The starting design was an 88-residue helical minibinder lying against a bacterial methylated-DNA--protein-cysteine methyltransferase, a DNA repair protein from Pseudomonadota. All structures and binding effects here were model predictions, and experiments might show otherwise.

Target sequence: MNAGYLLSSTLGDIVLRAEDDALTGVFFTGQKHYPERLLLVNDDTPVPRIIDRAREQLQAFFNGELQVFDLPLRTRGTPFQEQVWQALARIPYGEVLSYGAMARKMGLSPGHSRAVGTANGRNPISIIVPCHRVVGASGDLTGYAGGVDRKRALLALECAQGFKLG

Starting binder: MEDPLQLLVEFLEDNEELDKIMDEYIDQLDDFFEERPPDYKNDKEARRKAIRERFESFLKRKGYSVSDEEMDLMVKALVEFVELTLFQ

Predicted complex (target, then binder):
């Protein structure tokens, strides 16, 4: 069982998870791959400093006031998943890549585009590790654990180009 | 020399319907292996067998058939996909 800390947002409720002074999760309530053992803490539970920092930076991001997060992160995935998530972190605010372009930047064959997409959808730290910045080759918005509507809203907030509005 | 995922992409280039069926199956496969039954965790041969049997059944339900050689190619790619994305 892991403690979950709530953050309300214009895109719905977000639940934060941390371990040992590092952020380990950012999840939209009801998203695909939501951790089953993540339970909201009650009001009298002390809030770790990393959670307060994450809340502040996420709020600034939603207000359009922050483009680059400065938070210690920890992920635990397969070596391939970790490689994908590290590559995601290098996509600049307001930019998008295709799944195929991601595979190419990672030194992988185009045949890995589906595997990149699957690992992208399993990103445990939404927004901060910017999996919403990867789109289909024609700009299609698919494969976001928080849903296509949230992905579109995040890209619009960043004023990103090269993705389909519908 | 062998890249099963690239071979799969090359095989599917001329079959748009099978390519879409493959995408749908991968969505199901992802959810199926989230539970990771104990036999699949430590037994690569059991994983391959389960992937093949499940994929054969899926194709049959879609009314689609392929040769044994085509099935072997697709299963090899699916096994590699699972190894990369779901198991260490």
């Amino acid at each position: 069982m892991n403690a979950g800390y709530l953050l309300s947002s214009t895109l719905g409720d977000i639940v934060l998870r941390a371990e040992d002074d590092a952020l380990t999760g950012v999840f939209f309530t009801g998203q695909k791959h939501y951790p089953e053992r993540l339970l909201l803490v009650n009001d009298d539970t002390p809030v770790p400093r990393i959670i307060d920092r994450a809340r502040e930076q996420l709020q600034a991001f939603f207000n359009g006031e922050l483009q680059v997060f400065d938070l210690p992160l920890r992920t635990r995935g397969t070596p391939f998943q970790e490689q994908v998530w590290q590559a995601l972190a290098r996509i600049p605010y307001g930019e998008v890549l295709s799944y195929g372009a991601m595979a190419r930047k990672m030194g992988l064959s185009p045949g890995h585009s589906r595997a990149v997409g699957t690992a992208n959808g399993r990103n445990p730290i939404s927004i901060i590790v910017p999996c919403h910045r990867v789109v289909g080759a024609s700009g299609d918005l698919t494969g976001y654990a928080g849903g296509v509507d949230r992905k579109r809203a995040l890209l619009a907030l960043e004023c990103a180009q090269g993705f389909k509005l519908g | 020399m062998e890249d099963p995922l690239q071979l799969l992409v090359e095989f599917l280039e001329d079959n748009e319907e099978l390519d879409k069926i493959m995408d749908e199956y991968i969505d199901q496969l992802d959810d199926f292996f989230e539970e990771r039954p104990p036999d699949y965790k430590n037994d690569k041969e059991a994983r391959r067998k389960a992937i093949r049997e499940r994929f054969e059944s899926f194709l049959k339900r879609k009314g689609y058939s392929v040769s044994d050689e085509e099935m072997d190619l697709m299963v090899k790619a699916l096994v590699e996909f699972v190894e990369l994305t779901l198991f260490q």

Below, target residues are labelled as such, and all others belong to the binder. D3 and the helix 1 residues L5, Q6 and V9 lay along target S109, G111 and H112. On helix 2, D19 and D23 formed salt bridges with target R114, as did D30 and E34 with target R122. On helix 4, F81, L84 and T85 covered a patch around target F80, A115 and T118, while the terminal Q88 rested on target T78.

Trial 1 made the edits Q6->M/D19->Y. Q6 had touched target S109 and hydrogen-bonded to the backbone of target G111, and D19 had paired with target R114. The modelled interaction got much weaker. The binder could no longer be placed reliably, possibly because two polar anchors went at once.

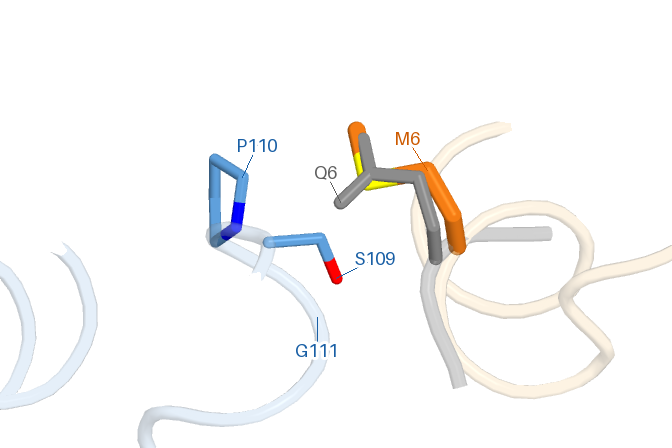
Q6->M is shown near target S109, P110 and G111, with the old side chain gray, the new one orange and target residues blue. Only one of the repeated predictions is pictured each time, with dashes for its possible hydrogen bonds; the text follows the consensus of the predictions, so the two can differ.

Trial 2 applied L12->Q/L86->N to the starting design. L12 had grazed target R114, and L86 target T78 and R122. The pair was predicted to be neutral and was not kept. Q12 hydrogen-bonded to target R114, but F81 and Q88 each lost packing, which may have cancelled any gain.

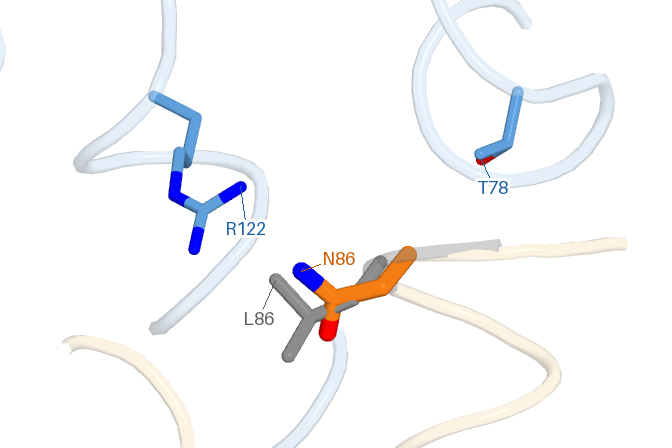
L86->N is shown with target T78 and R122.

Trial 3 tested L5->W/Q88->M, where L5 had nestled against target G111 and H112, and Q88 against target T78. This was predicted to diminish binding. W5 added a hydrogen bond to target H112, but Q6 lost its contacts and M88 only brushed the surface. Either edit could have been responsible.

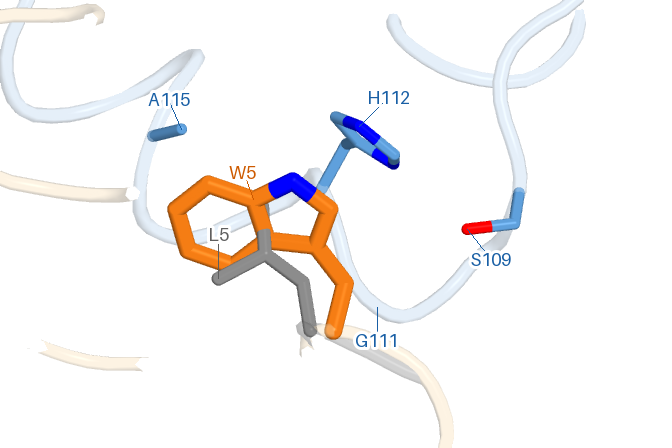
L5->W is shown with target S109, G111, H112 and A115.

Trial 4 made L86->V alone, at the fringe near target T78 and R122. It was predicted to be beneficial and became the running best. V86 still grazed target T78, and E34 lost a hydrogen bond to target H33, so the contacts did not explain the gain.

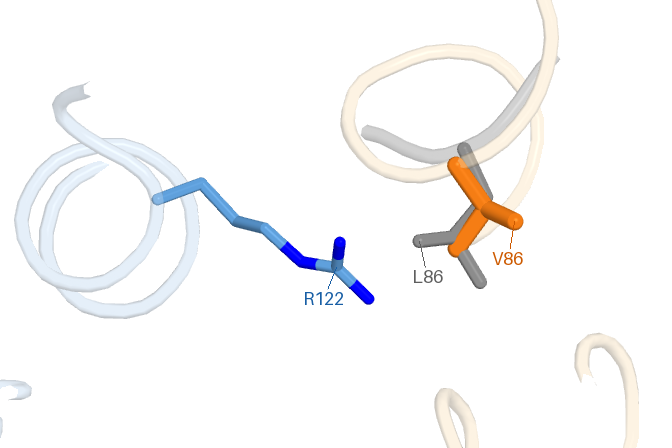
L86->V is shown beside target R122.

Trial 5 introduced L84->E. The leucine had leaned on target F80 while its backbone bonded to target T78. The edit was predicted to be strongly deleterious. E84 kept both contacts and even hydrogen-bonded to target H112, but stripping water from a carboxylate beside an aromatic ring probably cost more than that bond returned.

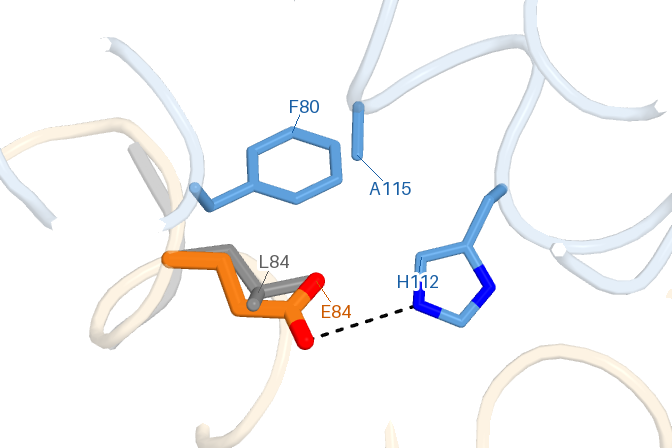
L84->E is shown with target F80, H112 and A115.

Trial 6, D3->F, replaced a loop residue that had hydrogen-bonded to target S109. The modelled interaction became far weaker. F3 found no lasting partner, and although Q6 now bonded to target S109, this apparently could not substitute for the aspartate.

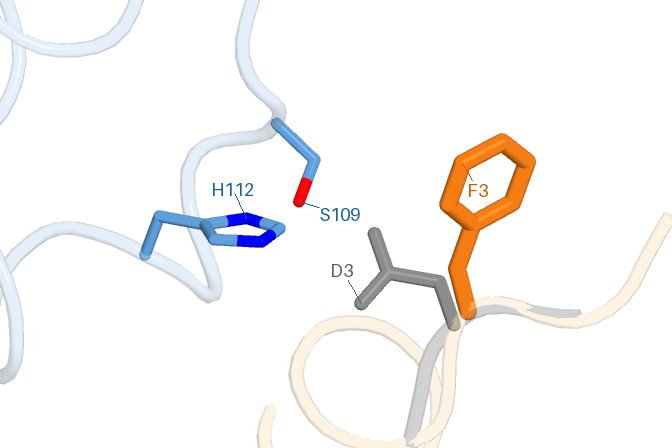
D3->F is shown with target S109 and H112.

Trial 7 combined D3->L/Q88->M. In the running best, D3 bonded to target S109 and Q88 lay on target G77 and T78. The combination was predicted to be deleterious. Neither new side chain held a steady contact, suggesting that both ends of the binder suited polar residues, though the two effects could not be separated.

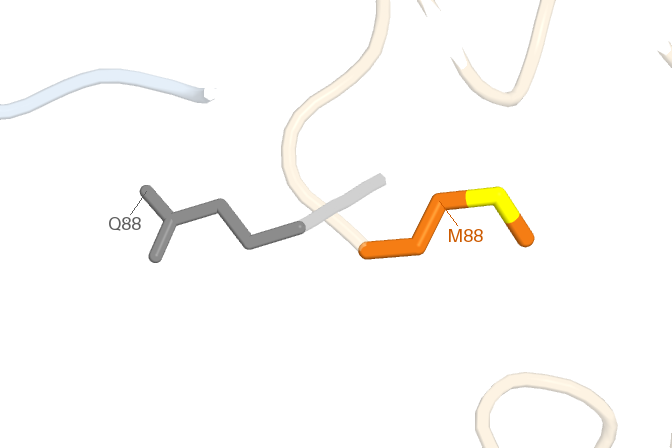
Q88->M is shown with the old binder laid onto the new pose and no target residue close enough to draw.

Trial 8 made D30->V, at an aspartate that had packed against target R122 and formed a salt bridge with it. The edit was predicted to boost binding and was carried forward. V30 only skimmed the arginine, but Q88 settled onto target P79 and F80 and hydrogen-bonded to the latter's backbone. The benefit may thus have come from a shift in how the binder sat.

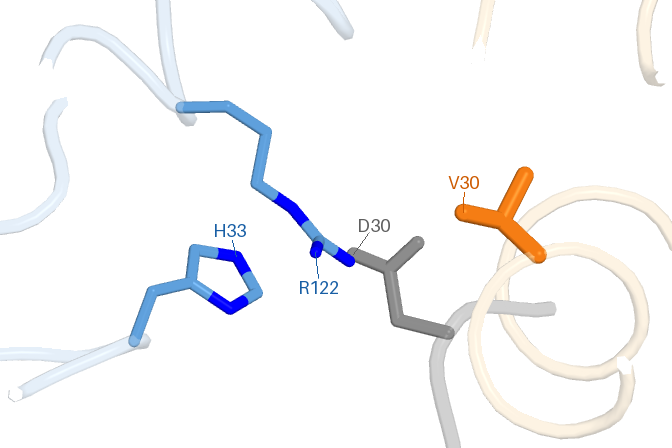
D30->V is shown with target H33 and R122.

Trial 9 tested V9->E/T85->S. V9 had touched target G111, and T85 had packed against target F80, A115 and T118. The modelled interaction got stronger, and both edits joined the running best. E9 formed a salt bridge with target R114, while S85 gave up the threonine's packing and had a backbone hydrogen bond to target Q81. D27 also paired with target R122. Better charge matching was a plausible cause, but neither edit was isolated.

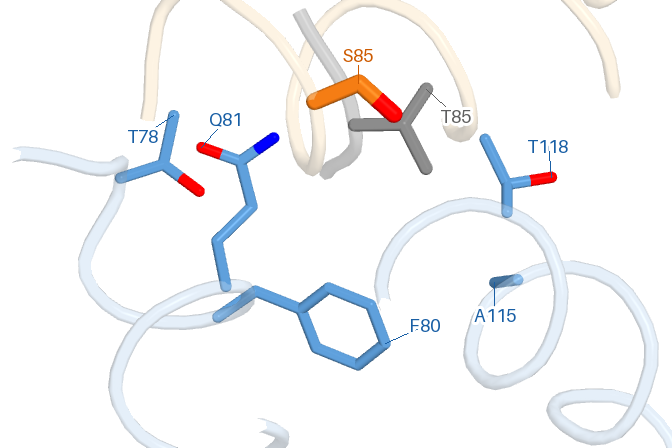
T85->S is shown with target T78, F80, Q81, A115 and T118.

Trial 10 made L12->E, where the leucine had just reached target R114. This was predicted to diminish binding sharply. E12 formed a salt bridge with that arginine while E9 lost its own. With E9, D19 and D23 already nearby, another acid probably crowded like charges around one partner.

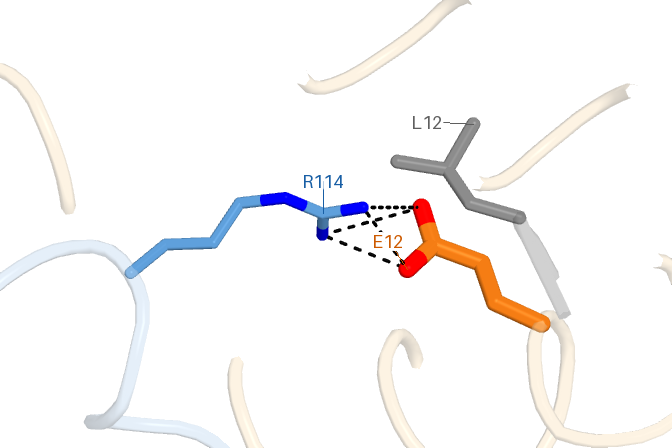
L12->E is shown beside target R114.

Trial 11, E9->F, changed a residue that had touched target G111 and paired with target R114. It was predicted to be neutral, and E9 stayed. F9 lay against target P110 and G111, and this nonpolar contact may have offset the lost salt bridge.

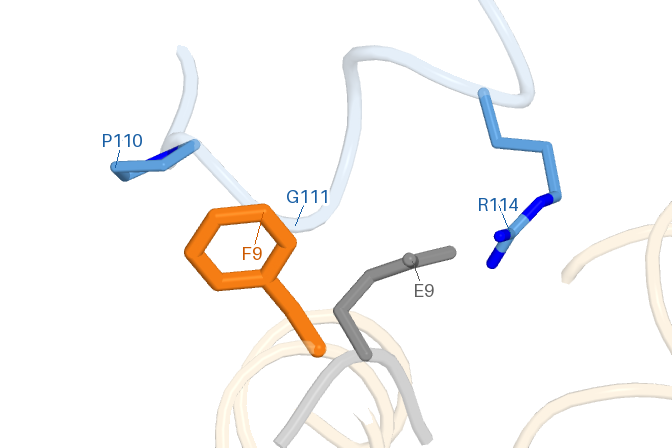
E9->F is shown with target P110, G111 and R114.

Trial 12 made E9->K/D19->N, replacing two salt-bridge partners of target R114. The modelled interaction was about as strong as before, and neither edit was kept. K9 packed against target P110 and G111, and N19 held target R114 through a hydrogen bond. These particular negative charges seemed dispensable when other contacts replaced them.

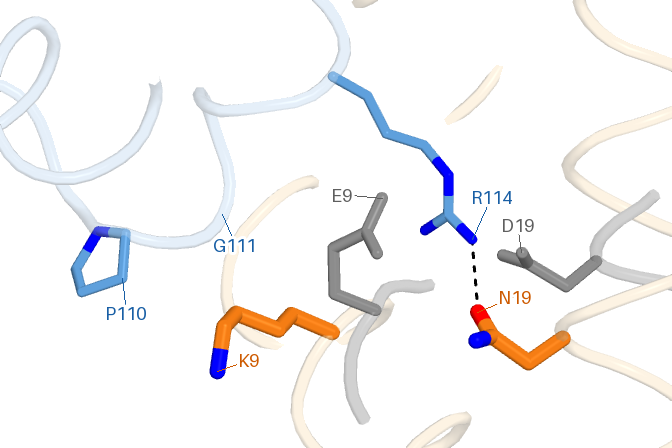
E9->K/D19->N is shown with target P110, G111 and R114.

Trial 13 tested D27->E, at an aspartate that had bridged target K32 and R122 and made a backbone hydrogen bond with the latter. The edit was predicted to be neutral, leaving the running best unchanged. E27 kept both salt bridges, probably because these flexible partners could accommodate a longer acid.

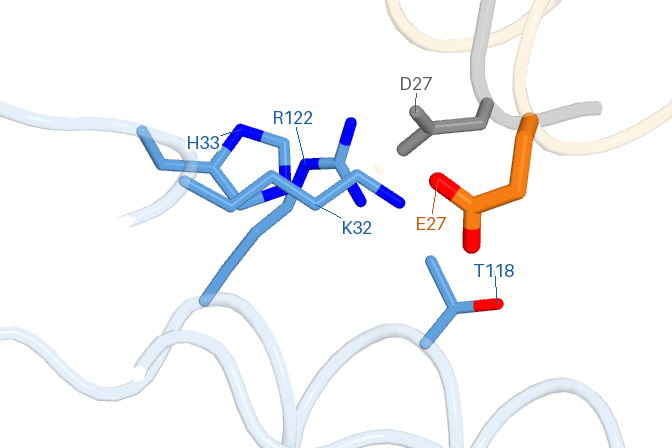
D27->E is shown with target K32, H33, T118 and R122.

Trial 14 combined D31->T/K44->P. D31 had formed a salt bridge with target R122, whereas K44, in helix 3, had no stable contact with the target. The pair was predicted to be beneficial and became the running best. T31 hydrogen-bonded to target R122, E34 gained packing there, and D23 gained packing on target R114. Less crowding of acids may have helped, although P44, still off the interface, could have acted through the binder's shape.

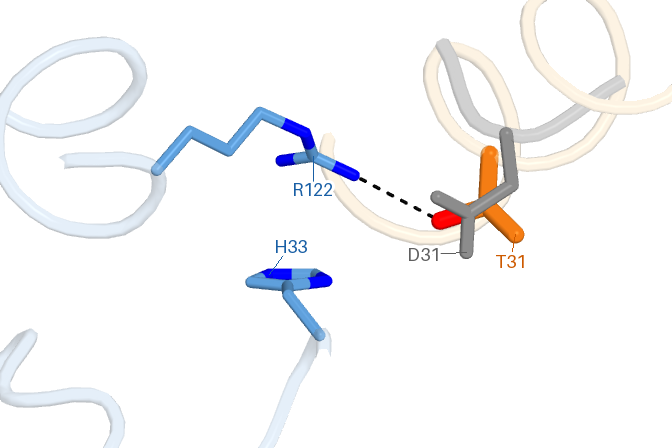
D31->T is shown with target H33 and R122.

Trial 15 made Q6->M/I51->V. Q6 had touched target G111 and bonded to its backbone, while I51 in helix 3 had no lasting target contact. The edits were predicted to be neutral and were dropped. M6 traded the hydrogen bond for packing on target P110 and G111, and V51 stayed off the interface. This tolerance pointed to D19->Y as the likelier problem in trial 1, though the background had since changed.

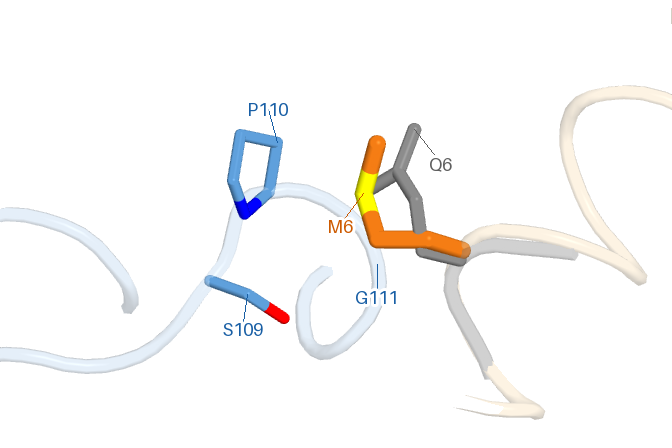
Q6->M is shown with target S109, P110 and G111.

Trial 16 introduced L12->F, again at the leucine that had grazed target R114. The modelled interaction got weaker. F12 made no steady contact, Q6 let go of target G111, and D19 lost its salt bridge to target R114. The larger ring may have disturbed the seating of helices 1 and 2.

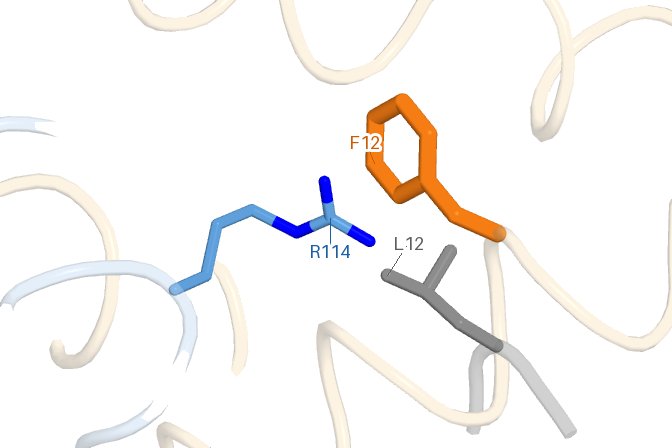
L12->F is shown beside target R114.

The best design overall came from trial 14 and carried V9->E/D30->V/D31->T/K44->P/T85->S/L86->V. Its interface was modelled with confidence, and its predicted binding was far better than that of the start.

Final binder: MEDPLQLLEEFLEDNEELDKIMDEYIDQLVTFFEERPPDYKNDPEARRKAIRERFESFLKRKGYSVSDEEMDLMVKALVEFVELSVFQ

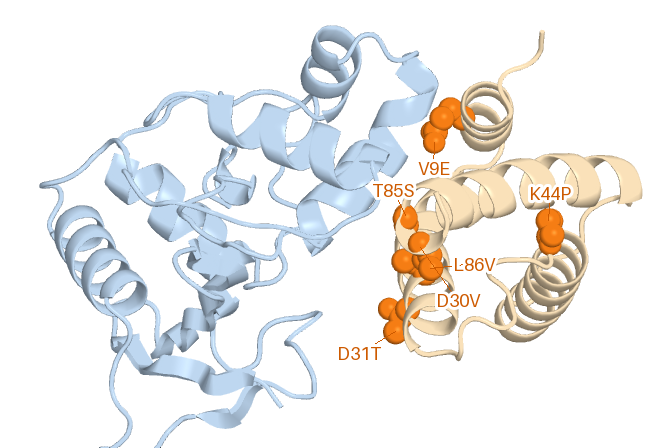
The final complex is shown with the target pale blue, the binder pale orange and side chains that differ from the start as orange spheres.

The predictions favored a binder that met the target's basic residues with a mixture of acids and uncharged side chains. Target R114 was held by E9, D19 and D23, with nonpolar packing from M22, I26 and F81. Target R122 was held by D27 and E34, with uncharged V30 and T31 alongside, and either acid at position 27 also reached target K32. Elsewhere, the favored design had a hydrogen-bonding aspartate at position 3 for target S109, leucine at 5 against target G111 and H112, leucine at 84 on target F80, valine at 86, and glutamine at 88 along target T78 to F80. Positions 6 and 9 accepted either polar bonds or nonpolar packing.

The predictions disfavored hydrophobic residues at position 3, an acid at 84, and an acid or aromatic ring at 12. Tyrosine at 19, tryptophan at 5 and methionine at 88 were suspect too, though each was tried only alongside another edit. An added hydrogen bond or salt bridge was not enough to improve predicted binding when it put a charge against a nonpolar patch or competed for an arginine that already had partners.